User: How can a binder cover a patch of methionine, phenylalanine and leucine side chains while also satisfying the charged groups and exposed backbone around it? That is the problem at this site on an aminoacyl-tRNA synthetase class I anticodon-binding domain-containing protein from Candidatus Roizmanbacteria.

Target: MCEFFFNQPHSTEAVDLLSDKKELLGNIYKKLEGIKEWKANIIGEEMMELVKEKKMKTGEFFMILRIIITGRKISPPLNESMEILGKEECLKRLTKG

Starting minibinder, 80 residues: MPRKNLSAREIAREIDRIVSAFVREFERARRRGASEEEKERVYEKYMDRIDDIVDENDARGAFNIIDLAYYILFRVKFNQ

Model: Burying nonpolar surface is favorable, but polar groups that lose their water need new partners. The starting design approaches this mainly with its second and third helices. All structures and binding changes here are computed predictions, not experimental observations. Each candidate is compared with the reference, meaning the best design so far.

User: What does Y71S do in helix 3?

Model: Predicted affinity is higher, and this candidate becomes the reference. Binder Tyr71 rests against target Arg66 and Pro76, whereas serine only grazes Arg66. Binder Asn64 also loses its contact with target Pro77. Lost contacts do not explain a predicted gain, though the bulky ring may cost more to accommodate than it returns.

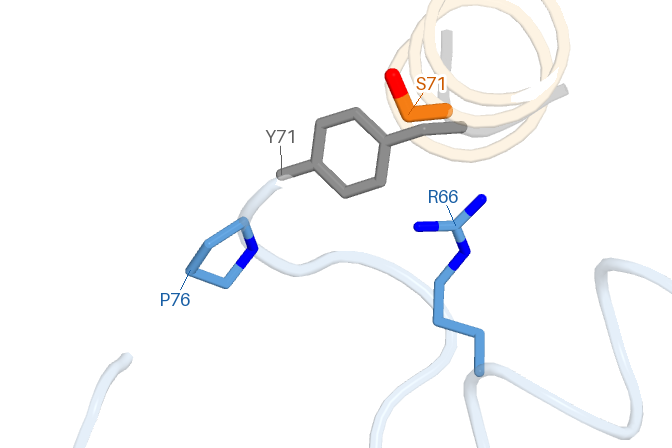
Y71S beside target Arg66 and Pro76, with the old side chain gray, the new one orange and target residues blue. The close-ups each come from a single predicted structure, whose polar contacts are dashed; only those that persist from model to model count as bonds in the text.

User: What about Y70R, one position earlier?

Model: It is predicted to destabilize the complex severely. Binder Tyr70 lies against target Thr58, Gly59 and Phe62 and hydrogen-bonds to the Gly59 backbone. The arginine candidate has no reliable modelled placement. A flexible cation is plausibly a poor replacement for a ring here, especially near target Arg66.

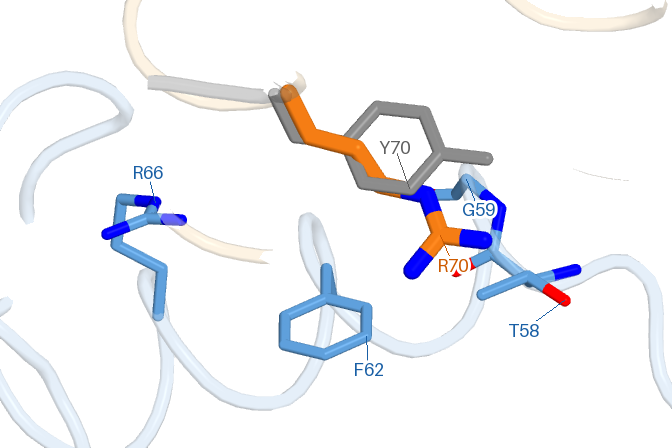
Y70R laid onto the reference pose, with target Thr58, Gly59, Phe62 and Arg66.

User: And D67V, in the same helix?

Model: Predicted affinity is far lower. Binder Asp67 forms a salt bridge with target Arg66, hydrogen-bonds to the backbone of target Leu78, and touches that leucine and target Phe62. Valine can make neither polar interaction, which may be why its binding arrangement is uncertain.

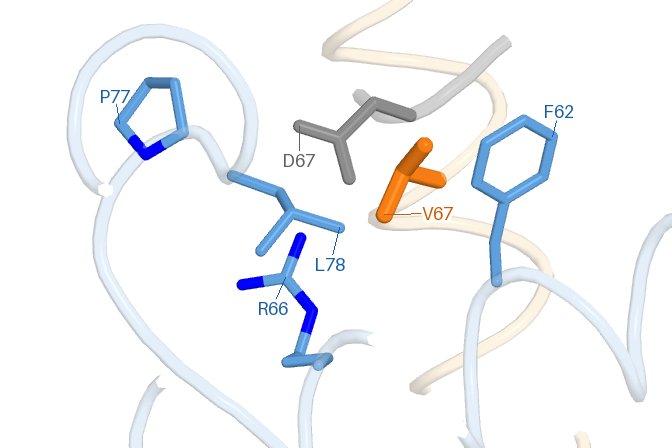
D67V with target Phe62, Arg66, Pro77 and Leu78.

User: How does S71E fare?

Model: It is expected to reduce affinity, so Ser71 stays. Serine lightly contacts target Arg66, while glutamate brushes target Arg66, Ile74 and Ser75 without forming a salt bridge. An acid near an arginine does not necessarily pair with it, and this position seems to prefer something small.

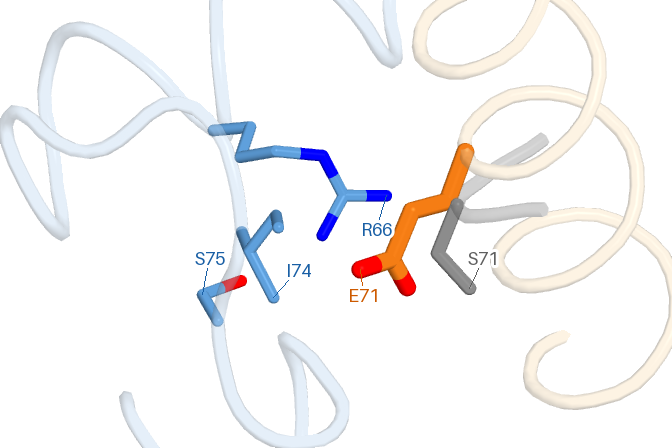
S71E near target Arg66, Ile74 and Ser75.

User: What happens with D51E/F63M, spanning helices 2 and 3?

Model: The pair is predicted to destabilize the complex greatly. In the reference, binder Asp51 hydrogen-bonds to the backbone and side chain of target Thr58. Binder Phe63 nestles among target Gly44, Met47, Met48, Phe62, Leu78 and Asn79. No dependable pose emerges for the candidate. The longer acid could overshoot, or methionine could fill the ring's space poorly, but the effects cannot be separated.

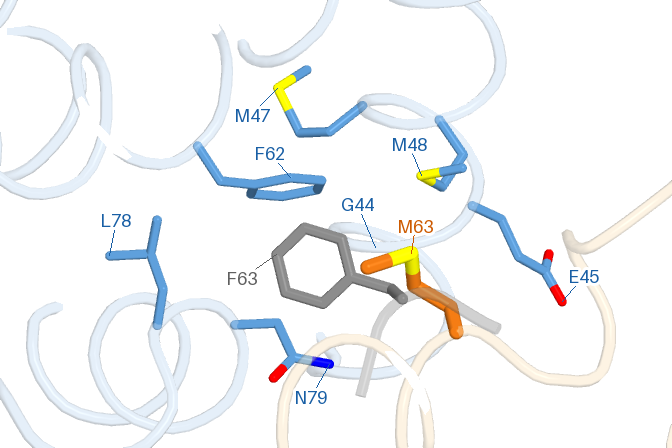
F63M among target Gly44, Met47, Met48, Phe62, Leu78 and Asn79.

User: What does I65V do in helix 3?

Model: This substitution is expected to enhance affinity, and it joins Y71S in the reference. Neither isoleucine nor valine keeps a steady contact with the target, so the contacts offer no explanation. Removing one carbon might adjust how the binder's own helices fit together.

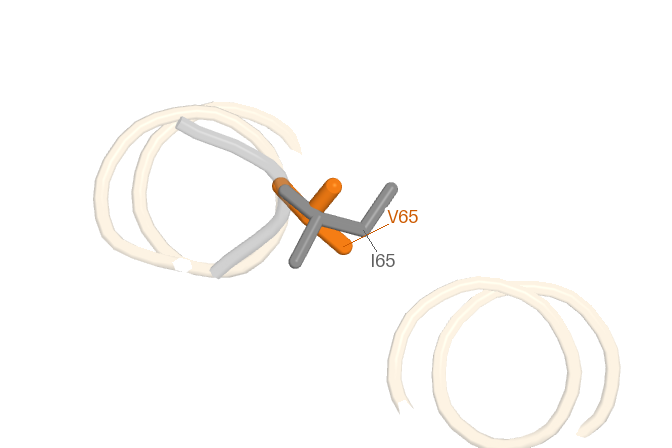
I65V, with no target residue close enough to draw.

User: And I72T, further along that helix?

Model: Predicted affinity is much lower, although neither residue steadily touches the target. Elsewhere, binder Asp51 trades its target Lys57 contact and Thr58 hydrogen bonds for a bond to the target Gly59 backbone, while binder Arg60 gains contacts with target Glu45 and Met48. A polar threonine may disturb the binder's internal packing and shift the interface indirectly.

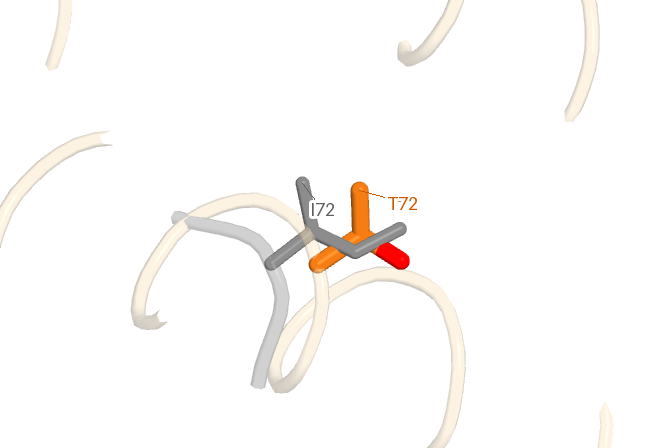
I72T, with no target residue within drawing range.

User: How about F63M/F74H, both in helix 3?

Model: Together they are expected to reduce affinity sharply. Binder Phe63 occupies the nonpolar patch around target Met47, Met48 and Phe62, and binder Phe74 leans on target Met63. The candidate cannot be placed with confidence. Both candidates containing F63M share that problem, which casts suspicion on it, but neither isolates it.

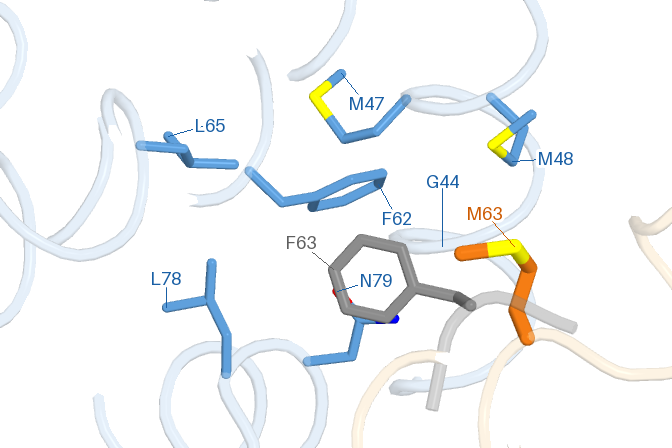
F63M with target Gly44, Met47, Met48, Phe62, Leu65, Leu78 and Asn79.

User: What follows from A8P in helix 1?

Model: It is predicted to destabilize the complex. Neither alanine nor proline has a lasting target contact, yet binder Asp51 again leaves target Lys57 and Thr58 for the Gly59 backbone. Proline constrains the backbone and lacks an amide hydrogen, so an effect through the binder's fold is possible.

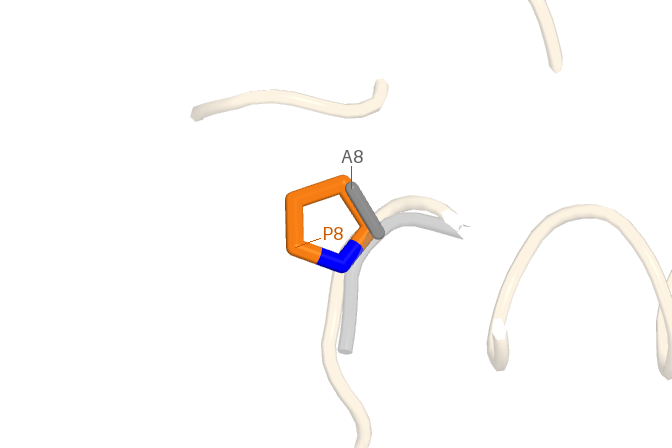
A8P, with no target residue near enough to show.

User: What about R60Q/D67S, in helix 3 and the loop before it?

Model: Predicted affinity is far lower. Binder Arg60 only skims target Gly44, Glu45 and Met48, whereas binder Asp67 holds target Arg66 and the Leu78 backbone. The candidate's pose is unresolved. Serine's lack of charge and shorter reach are a plausible cause, though R60Q may contribute.

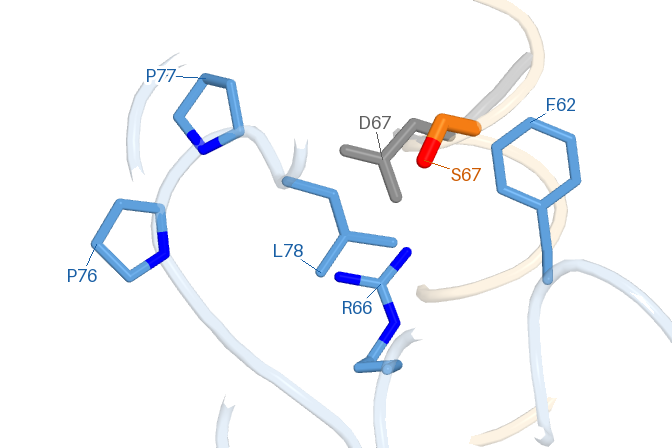
D67S laid onto the reference pose, with target Phe62, Arg66, Pro76, Pro77 and Leu78.

User: And D51Q/Y70H, in helices 2 and 3?

Model: The pair is predicted to stabilize the complex greatly, and both enter the reference. Binder Gln51 keeps aspartate's contacts with target Lys57 and Thr58 and adds a hydrogen bond to the target Met56 backbone. Binder His70 stays against target Thr58 and Phe62, but hydrogen-bonds to Thr58 where tyrosine bonds to the Gly59 backbone. A salt bridge from binder Asp48 to target Lys57 disappears. The compact polar ring may fit better, but this candidate alone cannot assign credit.

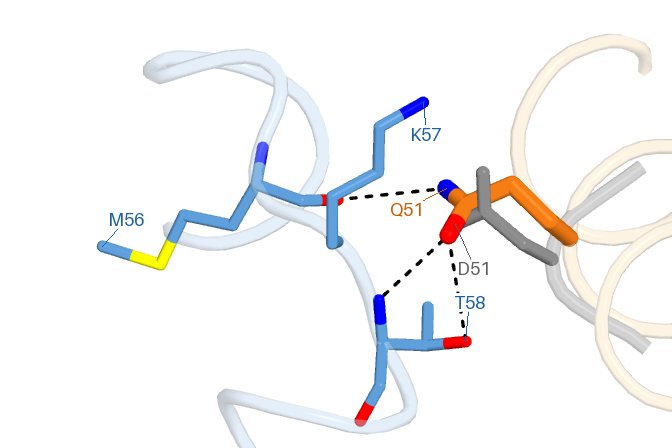
D51Q beside target Met56, Lys57 and Thr58.

User: What does A59S do in the loop between those helices?

Model: It is expected to reduce affinity substantially. Alanine and serine both make only glancing contact with target Met48. Binder Gln51 loses its bond to target Met56 and its packing against Thr58, binder Arg60 leaves target Glu49, and binder His70 gains contact with target Gly59. The added hydroxyl may reshape the loop and displace its neighbors.

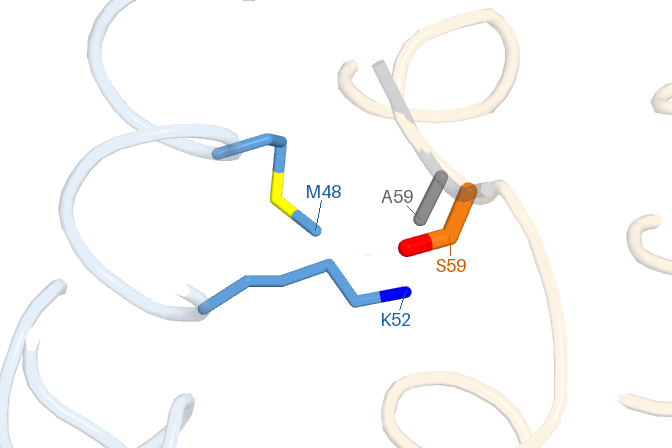
A59S near target Met48 and Lys52.

User: What if Q51D restores the aspartate?

Model: Predicted affinity is higher, making this the reference. Binder Asp51 gives up the target Met56 bond but keeps the hydrogen bonds to Thr58. Binder His70 now touches target Gly59 and bonds to its backbone, and binder Ser71 bonds to target Arg66, although binder Phe78 loses target Met63. This design differs from the reference before D51Q/Y70H only by Y70H, so histidine accounts for that large predicted gain.

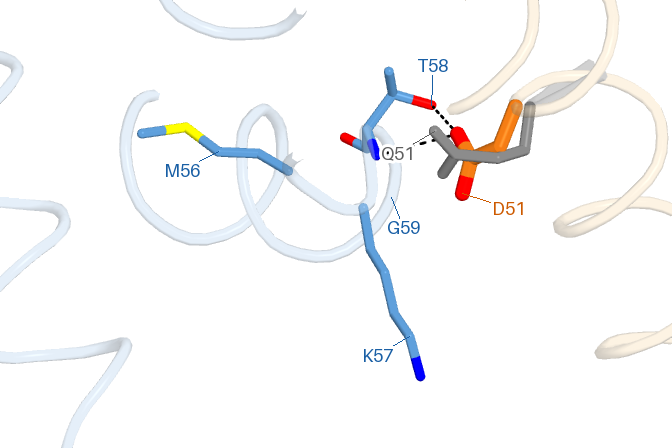
Q51D with target Met56, Lys57, Thr58 and Gly59.

User: How does F63T fare in helix 3?

Model: It is predicted to destabilize the complex strongly. Threonine touches target Gly44, Glu45 and Met48 but lacks phenylalanine's reach to Met47, Phe62, Leu78 and Asn79. The binder shifts, and its Asp67 picks up target Pro77 and Asn79. Binder Asp55, Asn64 and Ile66 lose their links to target Lys52, Asn79 and Phe62, respectively. The large ring appears to hold the interface in register.

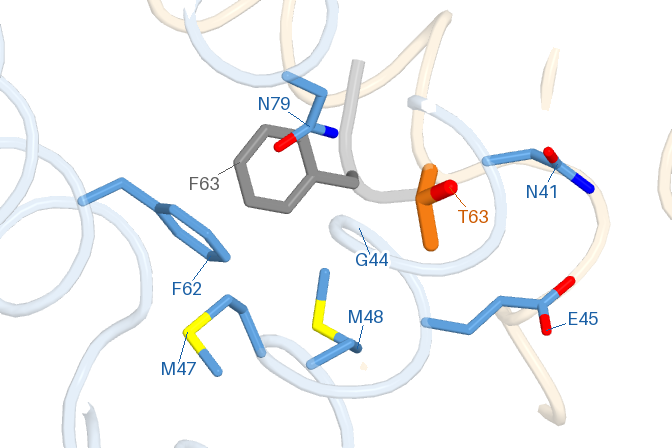
F63T among target Gly44, Glu45, Met47, Met48, Phe62 and Asn79.

User: And D67E, one turn along?

Model: Predicted affinity is much lower. Glutamate retains the salt bridge to target Arg66, the Leu78 backbone bond and the nonpolar contacts, and it also touches target Pro77. Binder Ser71, however, loses its bond to target Arg66. That only partly explains so large a change; fitting the extra methylene may strain the arrangement.

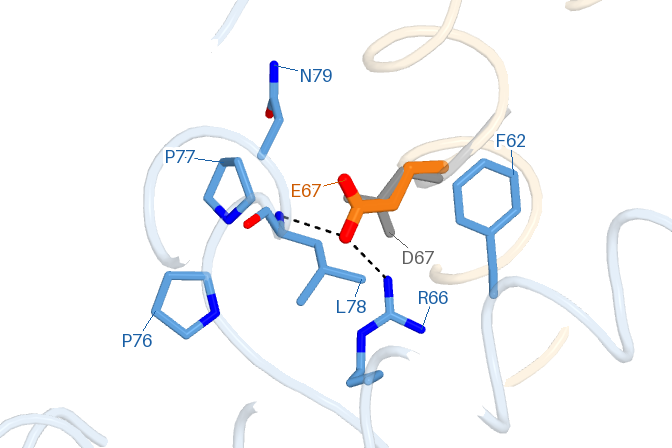
D67E with target Phe62, Arg66, Pro77 and Leu78.

User: What about D67Q/R75I, both in helix 3?

Model: This combination is expected to reduce affinity greatly. Glutamine removes the charge that pairs binder Asp67 with target Arg66, and isoleucine replaces binder Arg75, which rests on target Ile74. Without a trustworthy pose, the new contacts are unknown. The outcome fits the other Asp67 substitutions, although R75I may share responsibility.

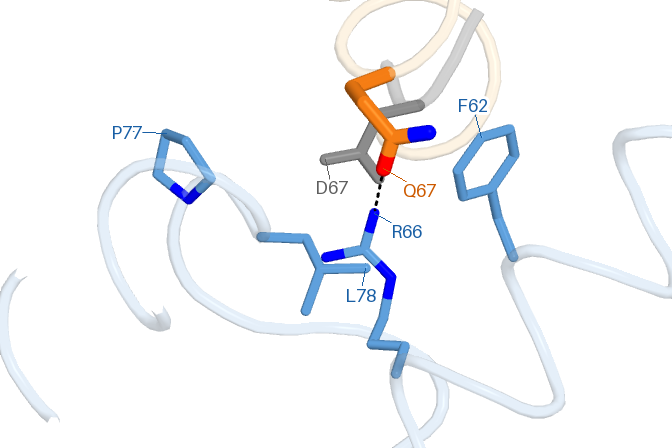
D67Q beside target Phe62, Arg66, Pro77 and Leu78.

User: What happens with V54L/I66L, in helices 2 and 3?

Model: Predicted affinity is far lower. Binder Val54 sits against target Met48 and Thr58, with its backbone bonded to target Lys52, while binder Ile66 meets target Met48 and Phe62. The leucine candidate has no well-defined placement. Both positions stay hydrophobic, so size or branching probably matters at one or both.

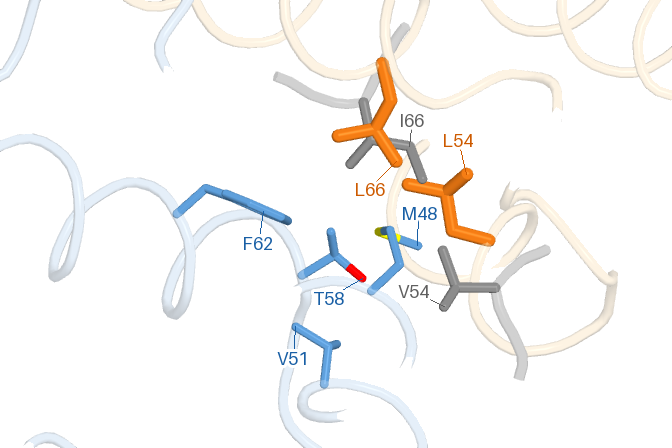
V54L/I66L with target Met48, Val51, Thr58 and Phe62.

User: Which design comes out best overall?

Model: The one carrying I65V/Y70H/Y71S, which has a confidently modelled interface and far higher predicted affinity than the start.

Its sequence: MPRKNLSAREIAREIDRIVSAFVREFERARRRGASEEEKERVYEKYMDRIDDIVDENDARGAFNVIDLAHSILFRVKFNQ

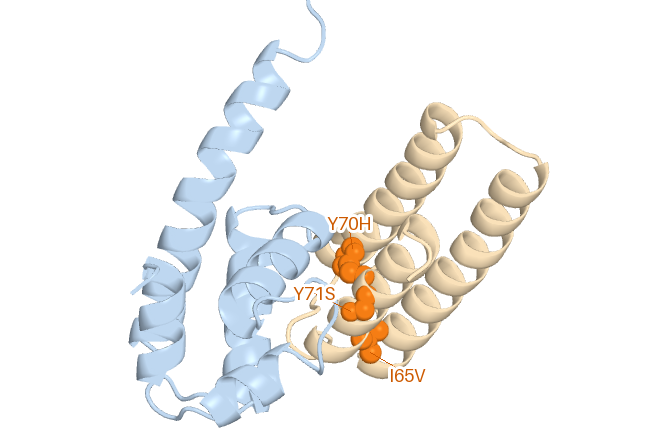
The whole final complex, with the target pale blue, the binder pale orange and side chains that differ from the start as orange spheres.

User: What does this target want from a binder?

Model: The predictions favor a nonpolar center with compact polar groups around it. Binder Phe63 supplies a large aromatic ring for the patch around target Met47, Met48, Phe62 and Leu78. The branched binder residues Val54 and Ile66 flank it, and binder Phe74 covers target Met63, Lys73 and Ile74.

Among the binder's polar positions, they favor aspartate at 67 for target Arg66 and the Leu78 backbone, aspartate at 51 for target Thr58, and histidine at 70 for target Thr58 and Gly59. A small serine suits position 71, while the binder backbone at 54, 55 and 57 holds target Lys52.

They argue against shrinking binder Phe63, lengthening or neutralizing Asp67, and placing arginine at 70 or glutamate at 71. Binder positions with little or no target contact also matter: predicted affinity is higher with valine at 65, but lower with proline at 8 and far lower with serine at 59 or threonine at 72.